Interviewer: A leucine on one of the target's helices lies between a glycine-alanine pair and a glutamate, and our nanobody sits against all of them. The target is a putative peptidoglycan binding domain-containing protein from a Thorarchaeota archaeon.

The target sequence is: MAELERIFKIYDTTLLSREDPSRLLCIEGALALQIQEALVKTGFLDFVQEGFPESASRALQEWINTNNFENKARDDGMIWQSVLDFLLNQ

The starting nanobody is: EVQLVESGGGLVQTGDSLRLSCAASGSISSDSMMAWFRQAPGKQRELVARVDGEGDLLYADFAKVRFTISRDTAKQTVYLQMSSLRPEDTAVYYCAVYEYVRTYWGQGTQVTVSS

Backbone model:
């Protein structure tokens, strides 16, 4: 009984990420700027641009891979809150 | 709806100073972030500086020494004081306001620095 409930919680609607779907954020507006600022600080991105260009997307993917967040990587312009929290607290 | 009006651009010589202003019409939140971007011909629009709702500043590396961003919250206005201007600072300068998920852009003001 409790095992079936746990199994349902493990299955994410899109990925086995173990995060509630409500913690998925769209990379746009001020968030897109904040992510780029953090990536520049880490050295993964050279400068901040408007929007979230391909260079920023590549930099984020590279940071994710380097920091062992591969299970939470996405290619749809979204970011998990857990990944964001680690990036912004560098 | 929020509209942004930039002013203060122009043609100046190397070493000159300019002060850009951007006033927002319509109400913006005190938590909004205000920013300056610039775009030179054939280049991408890049951040110059921004000030967030708490007053925290961030500058691009090329701007850290020579440029100062400031904000007058009561007037809903952001300023960019540019000093020791160089020809490579020639660009259209754009004001932006980040309000939650919305981003508002001004029309741009041309800054041209002759050698």
């Amino acid at each position: 009984m409790a095992e079936l409930e746990r199994i349902f919680k493990i299955y994410d609607t899109t990925l086995l990420s173990r995060e509630d779907p409500s913690r998925l954020l769209c990379i746009e507006g001020a968030l897109a700027l904040q992510i780029q600022e953090a990536l520049v600080k880490t050295g993964f991105l050279d400068f901040v641009q408007e929007g979230f260009p391909e260079s920023a997307s590549r930099a984020l993917q590279e940071w994710i891979n380097t920091n062992n967040f591969e299970n939470k990587a996405r290619d749809d312009g979204m970011i998990w809150q857990s990944v964001l929290d680690f990036l912004l607290n560098q | 709806e929020v509209q942004l009006v930039e002013s203060g651009g122009g043609l100046v010589q190397t070493g000159d100073s300019l002060r850009l202003s951007c006033a927002a019409s319509g109400s913006i939140s005190s938590d909004s972030m205000m920013a300056w971007f610039r775009q030179a011909p054939g280049k991408q629009r890049e951040l110059v500086a921004r000030v967030d709702g708490e007053g925290d500043l961030l500058y691009a590396d090329f701007a850290k020494v020579r440029f100062t961003i400031s904000r007058d919250t009561a007037k809903q206005t952001v300023y960019l004081q540019m000093s020791s201007l160089r020809p490579e600072d020639t660009a259209v300068y754009y004001c932006a306001v980040y309000e939650y998920v919305r981003t508002y852009w001004g029309q741009g003001t041309q800054v041209t620095v002759s050698s």

How do the two meet?

Designer: Every structure and outcome here is computed rather than measured, so real binding may differ. Numbering runs sequentially along each chain, without an antibody scheme. That leucine is the target's L33, touched by the binder's M33 in CDR1 and Y98 in CDR3. In CDR2, the binder's R50 and L58 meet the target's E37, further along the helix. The binder's framework lies against a target loop running from F47 to E50.

Interviewer: We are deciding which designs to keep. Should the Y98E variant bind worse than the starting design?

Designer: Yes, it is predicted to bind far worse. The binder's Y98 covers the target's G29, A30 and L33, and with glutamate there the complex has no reliable predicted arrangement. That patch is largely nonpolar, so the likely problem is trading a broad ring for a charge that prefers water. The starting design remains the running best.

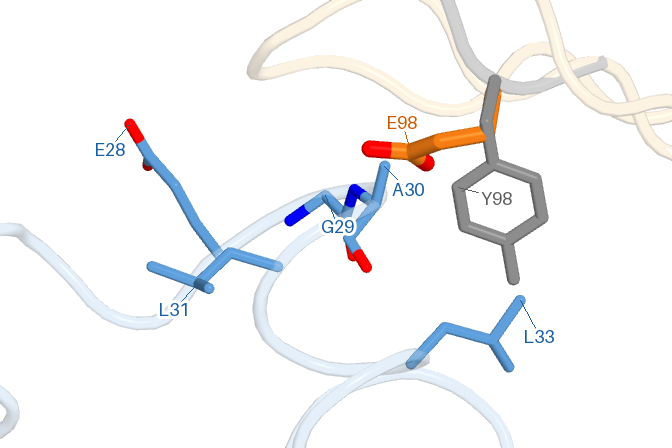
Y98E laid onto the earlier design's pose, with the old side chain gray, the new one orange, and the target's E28, G29, A30, L31 and L33 blue. The close-ups each come from a single predicted structure, whose polar contacts are dashed; the text counts only contacts that most of the models share.

Interviewer: Would R50Y, in CDR2, count as an affinity-maturing change?

Designer: No, it erodes predicted affinity severely. The binder's R50 forms a salt bridge with the target's E37, and the tyrosine variant cannot be placed on the target with any confidence. Tyrosine has no positive charge to offer the glutamate, which may explain the loss, though its rigid ring could also fit badly. R50 stays.

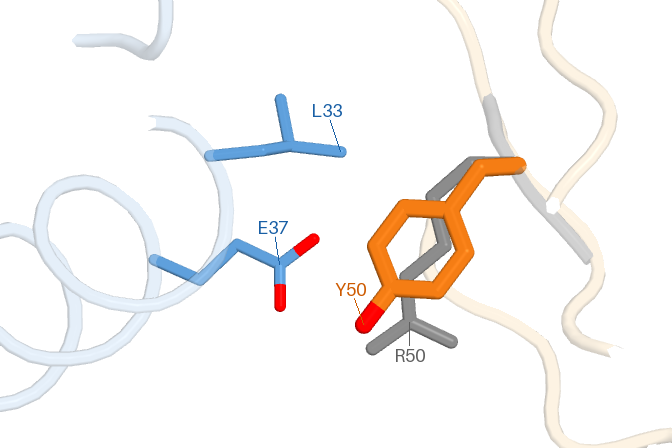
R50Y laid onto the earlier design's pose, beside the target's L33 and E37.

Interviewer: Is the L58E variant, also in CDR2, worse at binding than the running best?

Designer: No, it's predicted to be better. The binder's L58 rests against the target's E37. Glutamate keeps that contact and adds a salt bridge with the target's K41, although it also brings a negative charge close to E37. The attraction may outweigh the repulsion in this design. L58E is carried into the running best.

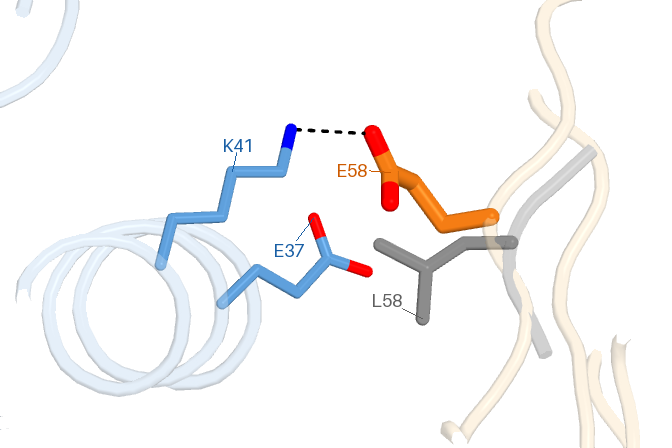
L58E with the target's E37 and K41.

Interviewer: Would one anticipate Y100G, in CDR3, binding less well than the running best?

Designer: No, the prediction is for better binding. The binder's Y100 has no lasting contact with the target, whereas G100 makes a backbone-to-backbone hydrogen bond with the target's A30. Glycine allows backbone angles that other residues find costly, so I infer that it lets the loop settle into position for that bond. Y100G joins the running best.

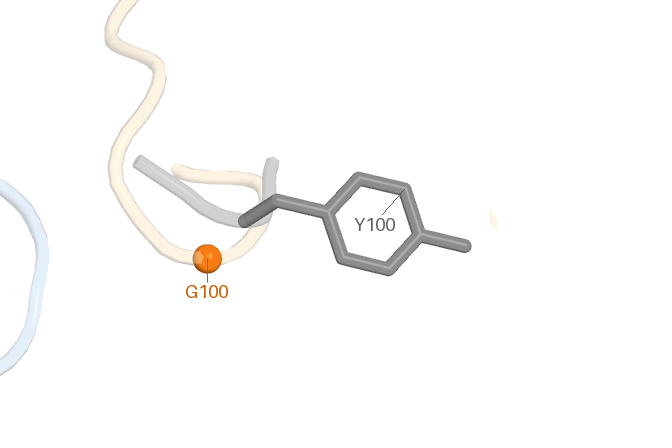
Y100G, with no target residue near enough to be drawn.

Interviewer: If G100L were the only difference from the running best, would binding remain the same?

Designer: No, it is expected to decrease. The hydrogen bond to the target's A30 disappears, and leucine finds no stable contact in exchange. Elsewhere, the binder's V101 leaves the target's E28, its F37 leaves the target's Q49, and its R45 loses a salt bridge with the target's E50. A side chain here seems to disturb both the loop and the seating of the framework. We keep glycine.

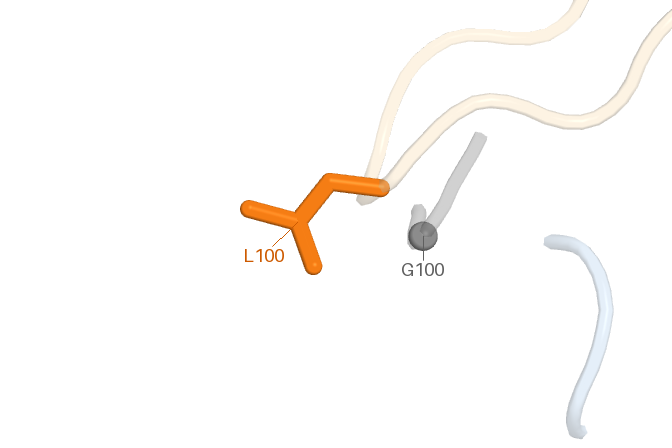
G100L, with no target residue within drawing range.

Interviewer: Should we expect D52T, in CDR2, to bind worse than the running best?

Designer: No, it is predicted to bind about the same. Neither aspartate nor threonine at this binder position touches the target consistently, so removing the charge appears to matter little. The running best keeps D52.

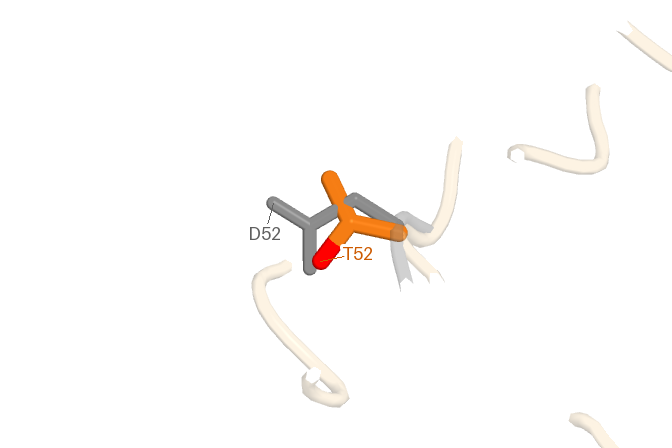
D52T, with no target residue close enough to show.

Interviewer: Would M33I and Y98F, made together, mature affinity?

Designer: Yes, the pair improves predicted affinity. The binder's I33 touches the target's L33 as methionine does, and F98 covers the target's G29, A30 and L33 as tyrosine does. The new contact is elsewhere, as the binder's framework L47 now reaches the target's L33 too. Isoleucine is less flexible than methionine, and phenylalanine lacks tyrosine's hydroxyl, so the nonpolar cluster may fit more snugly. Neither change can be credited alone, and both go into the running best.

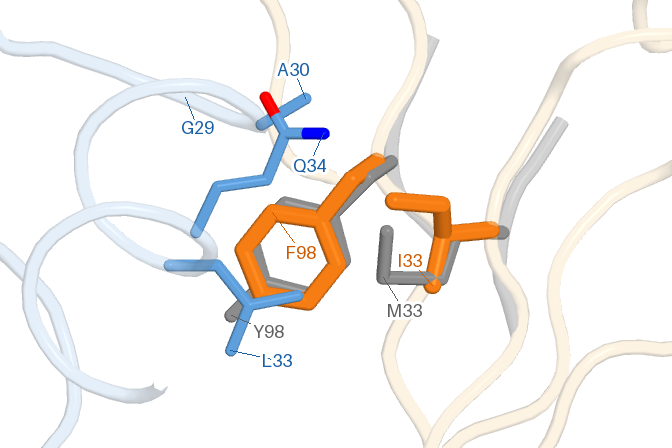
M33I and Y98F with the target's G29, A30, L33 and Q34.

Interviewer: Is the E58I variant a poorer binder than the running best?

Designer: No, they're comparable in the prediction. Isoleucine still leans on the target's E37, but the salt bridge with the target's K41 goes, as does the contact between the binder's L47 and the target's L33. The like-charge pairing with E37 also goes, which may offset those losses. E58 stays, though its salt bridge looks dispensable here.

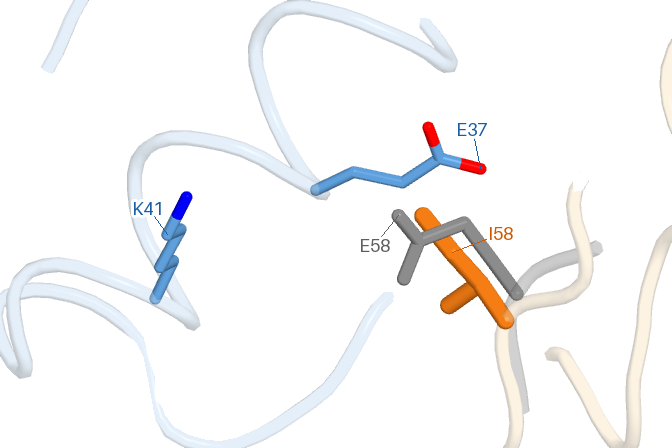
E58I beside the target's E37 and K41.

Interviewer: Would R102L, in CDR3, be predicted to bind less well than the running best?

Designer: No, comparable binding is expected. The binder's R102 has no persistent contact with the target, and neither does leucine. A hydrophobic side chain presumably gains little without a surface to bury against. The running best is unchanged.

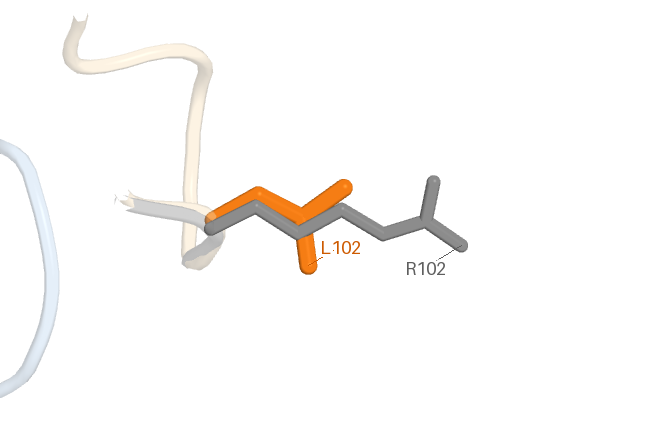
R102L, with no target residue near enough to appear.

Interviewer: If only T103N, next along that loop, were changed, would binding stay the same?

Designer: No, modelled binding decreases. The binder's T103 grazes the target's G29, and asparagine grazes both G29 and A30. Such faint contacts don't explain the loss. We keep threonine.

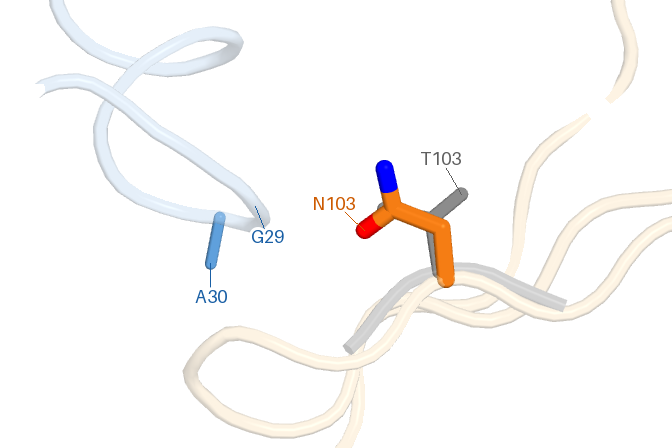
T103N near the target's G29 and A30.

Interviewer: For deciding what to keep, should F98S bind worse than the running best?

Designer: Yes, far worse, according to the prediction. The binder's F98 lies over the target's G29, A30 and L33, but the serine variant docks differently. S98 hydrogen-bonds to the backbone of the target's D46 and touches the target's F47. Serine is probably too small and polar to hold the original patch, and its new contacts do not compensate. F98 stays.

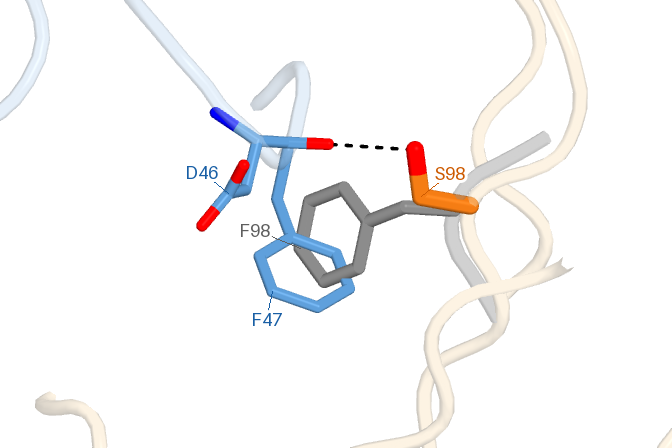
F98S with the old binder laid onto the new pose, showing the target's D46 and F47.

Interviewer: Would E58L, which restores the starting residue, be an affinity-maturing change?

Designer: No, predicted affinity stays flat. Leucine keeps the contact with the target's E37 and loses both the repulsion there and the salt bridge with the target's K41. The binder's L47 again comes away from the target's L33. Glutamate's earlier advantage over leucine therefore doesn't show in this background, and the contacts don't settle why. The running best retains E58.

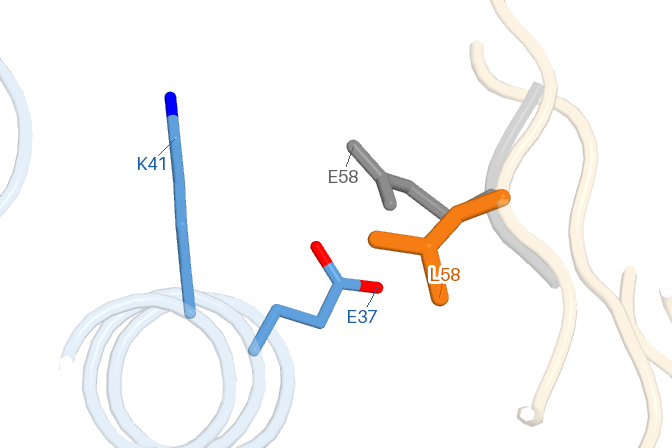
E58L next to the target's E37 and K41.

Interviewer: Is the G100R variant worse at binding than the running best?

Designer: Yes, it's predicted to be worse. Arginine only brushes the target's E28, G29 and A30, with no salt bridge to that glutamate. The backbone hydrogen bond with A30 passes from the binder's position 100 to its E99, and the binder's L47 loses touch with the target's L33. So a bond to A30 is not enough by itself. Tyrosine, leucine and arginine all trail glycine, which suggests that the loop sits best without a bulky side chain here. G100 stays.

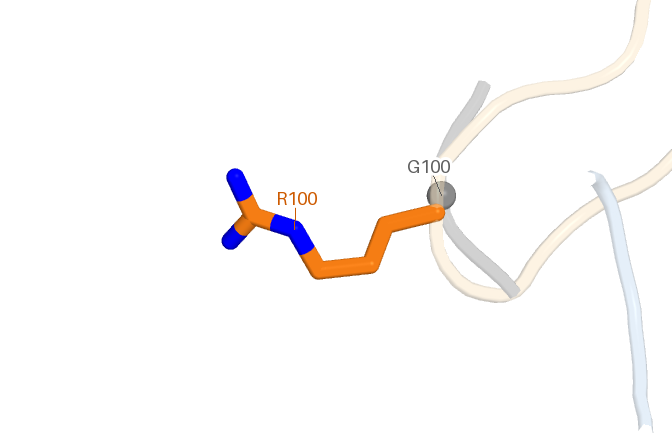
G100R, with no target residue close enough to be drawn.

Interviewer: Would one anticipate V101P and T103S together binding less well?

Designer: No, similar binding is predicted. In the binder's CDR3, proline rests on the target's E28 as valine does, and serine skims the target's G29 as threonine does. With those contacts preserved, the pair seems to be tolerated, though opposing effects could cancel. Neither change is carried forward.

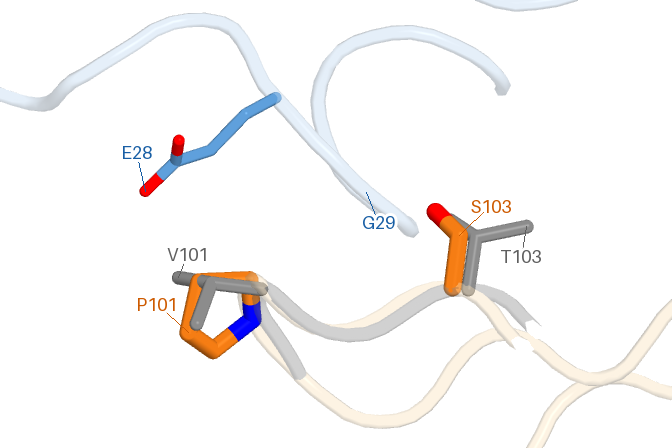
V101P and T103S with the target's E28 and G29.

Interviewer: If E58L and V101S were the only differences from the running best, would binding remain the same?

Designer: Yes, it is expected to stay about the same. The binder's L58 behaves as before, touching the target's E37 without bridging to K41, and the binder's L47 loses the target's L33. Serine at 101 still contacts the target's E28. Since E58L alone is also neutral, V101S appears to matter little. The running best stands.

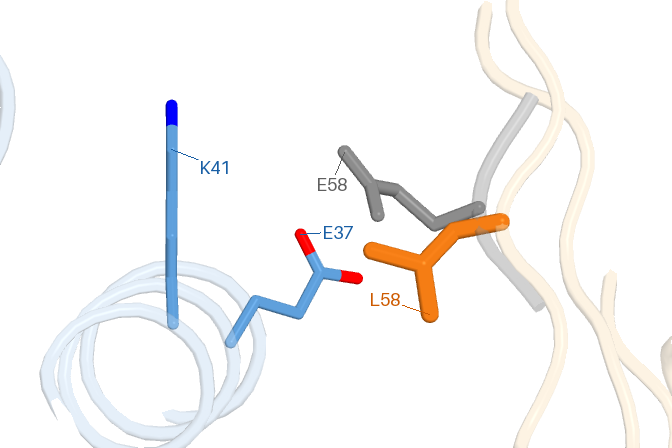
The E58L change in this variant, with the target's E37 and K41.

Interviewer: Should the F98T variant bind worse than the running best?

Designer: Yes, the predicted loss is large. As with serine, the binder takes up a different pose. T98 leaves the target's G29, A30 and L33, hydrogen-bonds to the backbone of the target's D46 and lies against its F47. Threonine's extra methyl group is apparently no substitute for a ring. We keep phenylalanine.

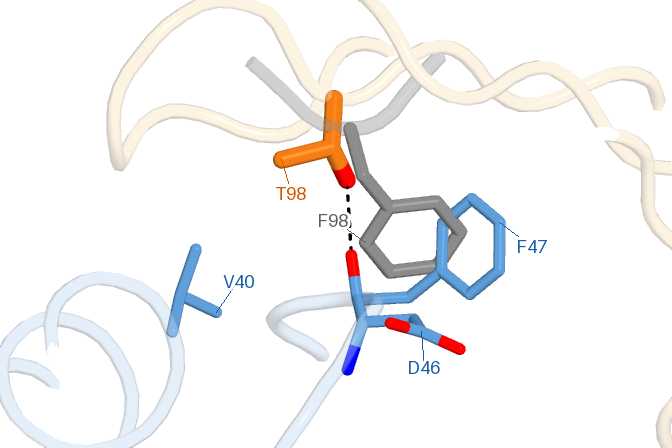
F98T with the old binder laid onto the new pose, showing the target's V40, D46 and F47.

Interviewer: Which design comes out best overall?

Designer: The one carrying M33I, L58E, Y98F and Y100G. It is predicted to bind far better than the starting design, and its interface is modelled with confidence.

Its sequence is: EVQLVESGGGLVQTGDSLRLSCAASGSISSDSIMAWFRQAPGKQRELVARVDGEGDLEYADFAKVRFTISRDTAKQTVYLQMSSLRPEDTAVYYCAVFEGVRTYWGQGTQVTVSS

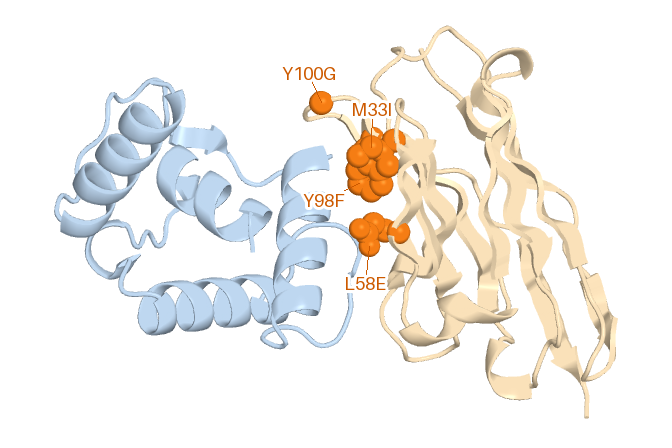
The whole final complex, with the target pale blue, the binder pale orange, and the side chains that differ from the start as orange spheres.

Interviewer: What does this target want from a binder?

Designer: The predictions favor an aromatic ring at binder position 98, over the target's G29, A30 and L33, with the nonpolar I33 and L47 also gathered around that leucine. They favor arginine at 50, paired with the target's E37, and glycine at 100, whose backbone bonds to the target's A30.

The binder's framework supplies the rest. R45 and L47 make backbone hydrogen bonds with the target's E50 and V48, R45 also forms a salt bridge with E50, and F37, Q44, E46 and W105 lie along the same target loop. No variant changes these residues, so their preferences are untested.

Binder position 58 is more forgiving: glutamate can pair with the target's K41, but leucine and isoleucine are comparable in the improved design. Positions 52, 101 and 102 also tolerate the changes tried. The predictions argue against small polar or acidic residues at 98, tyrosine in place of R50, bulky side chains at 100, and asparagine at 103.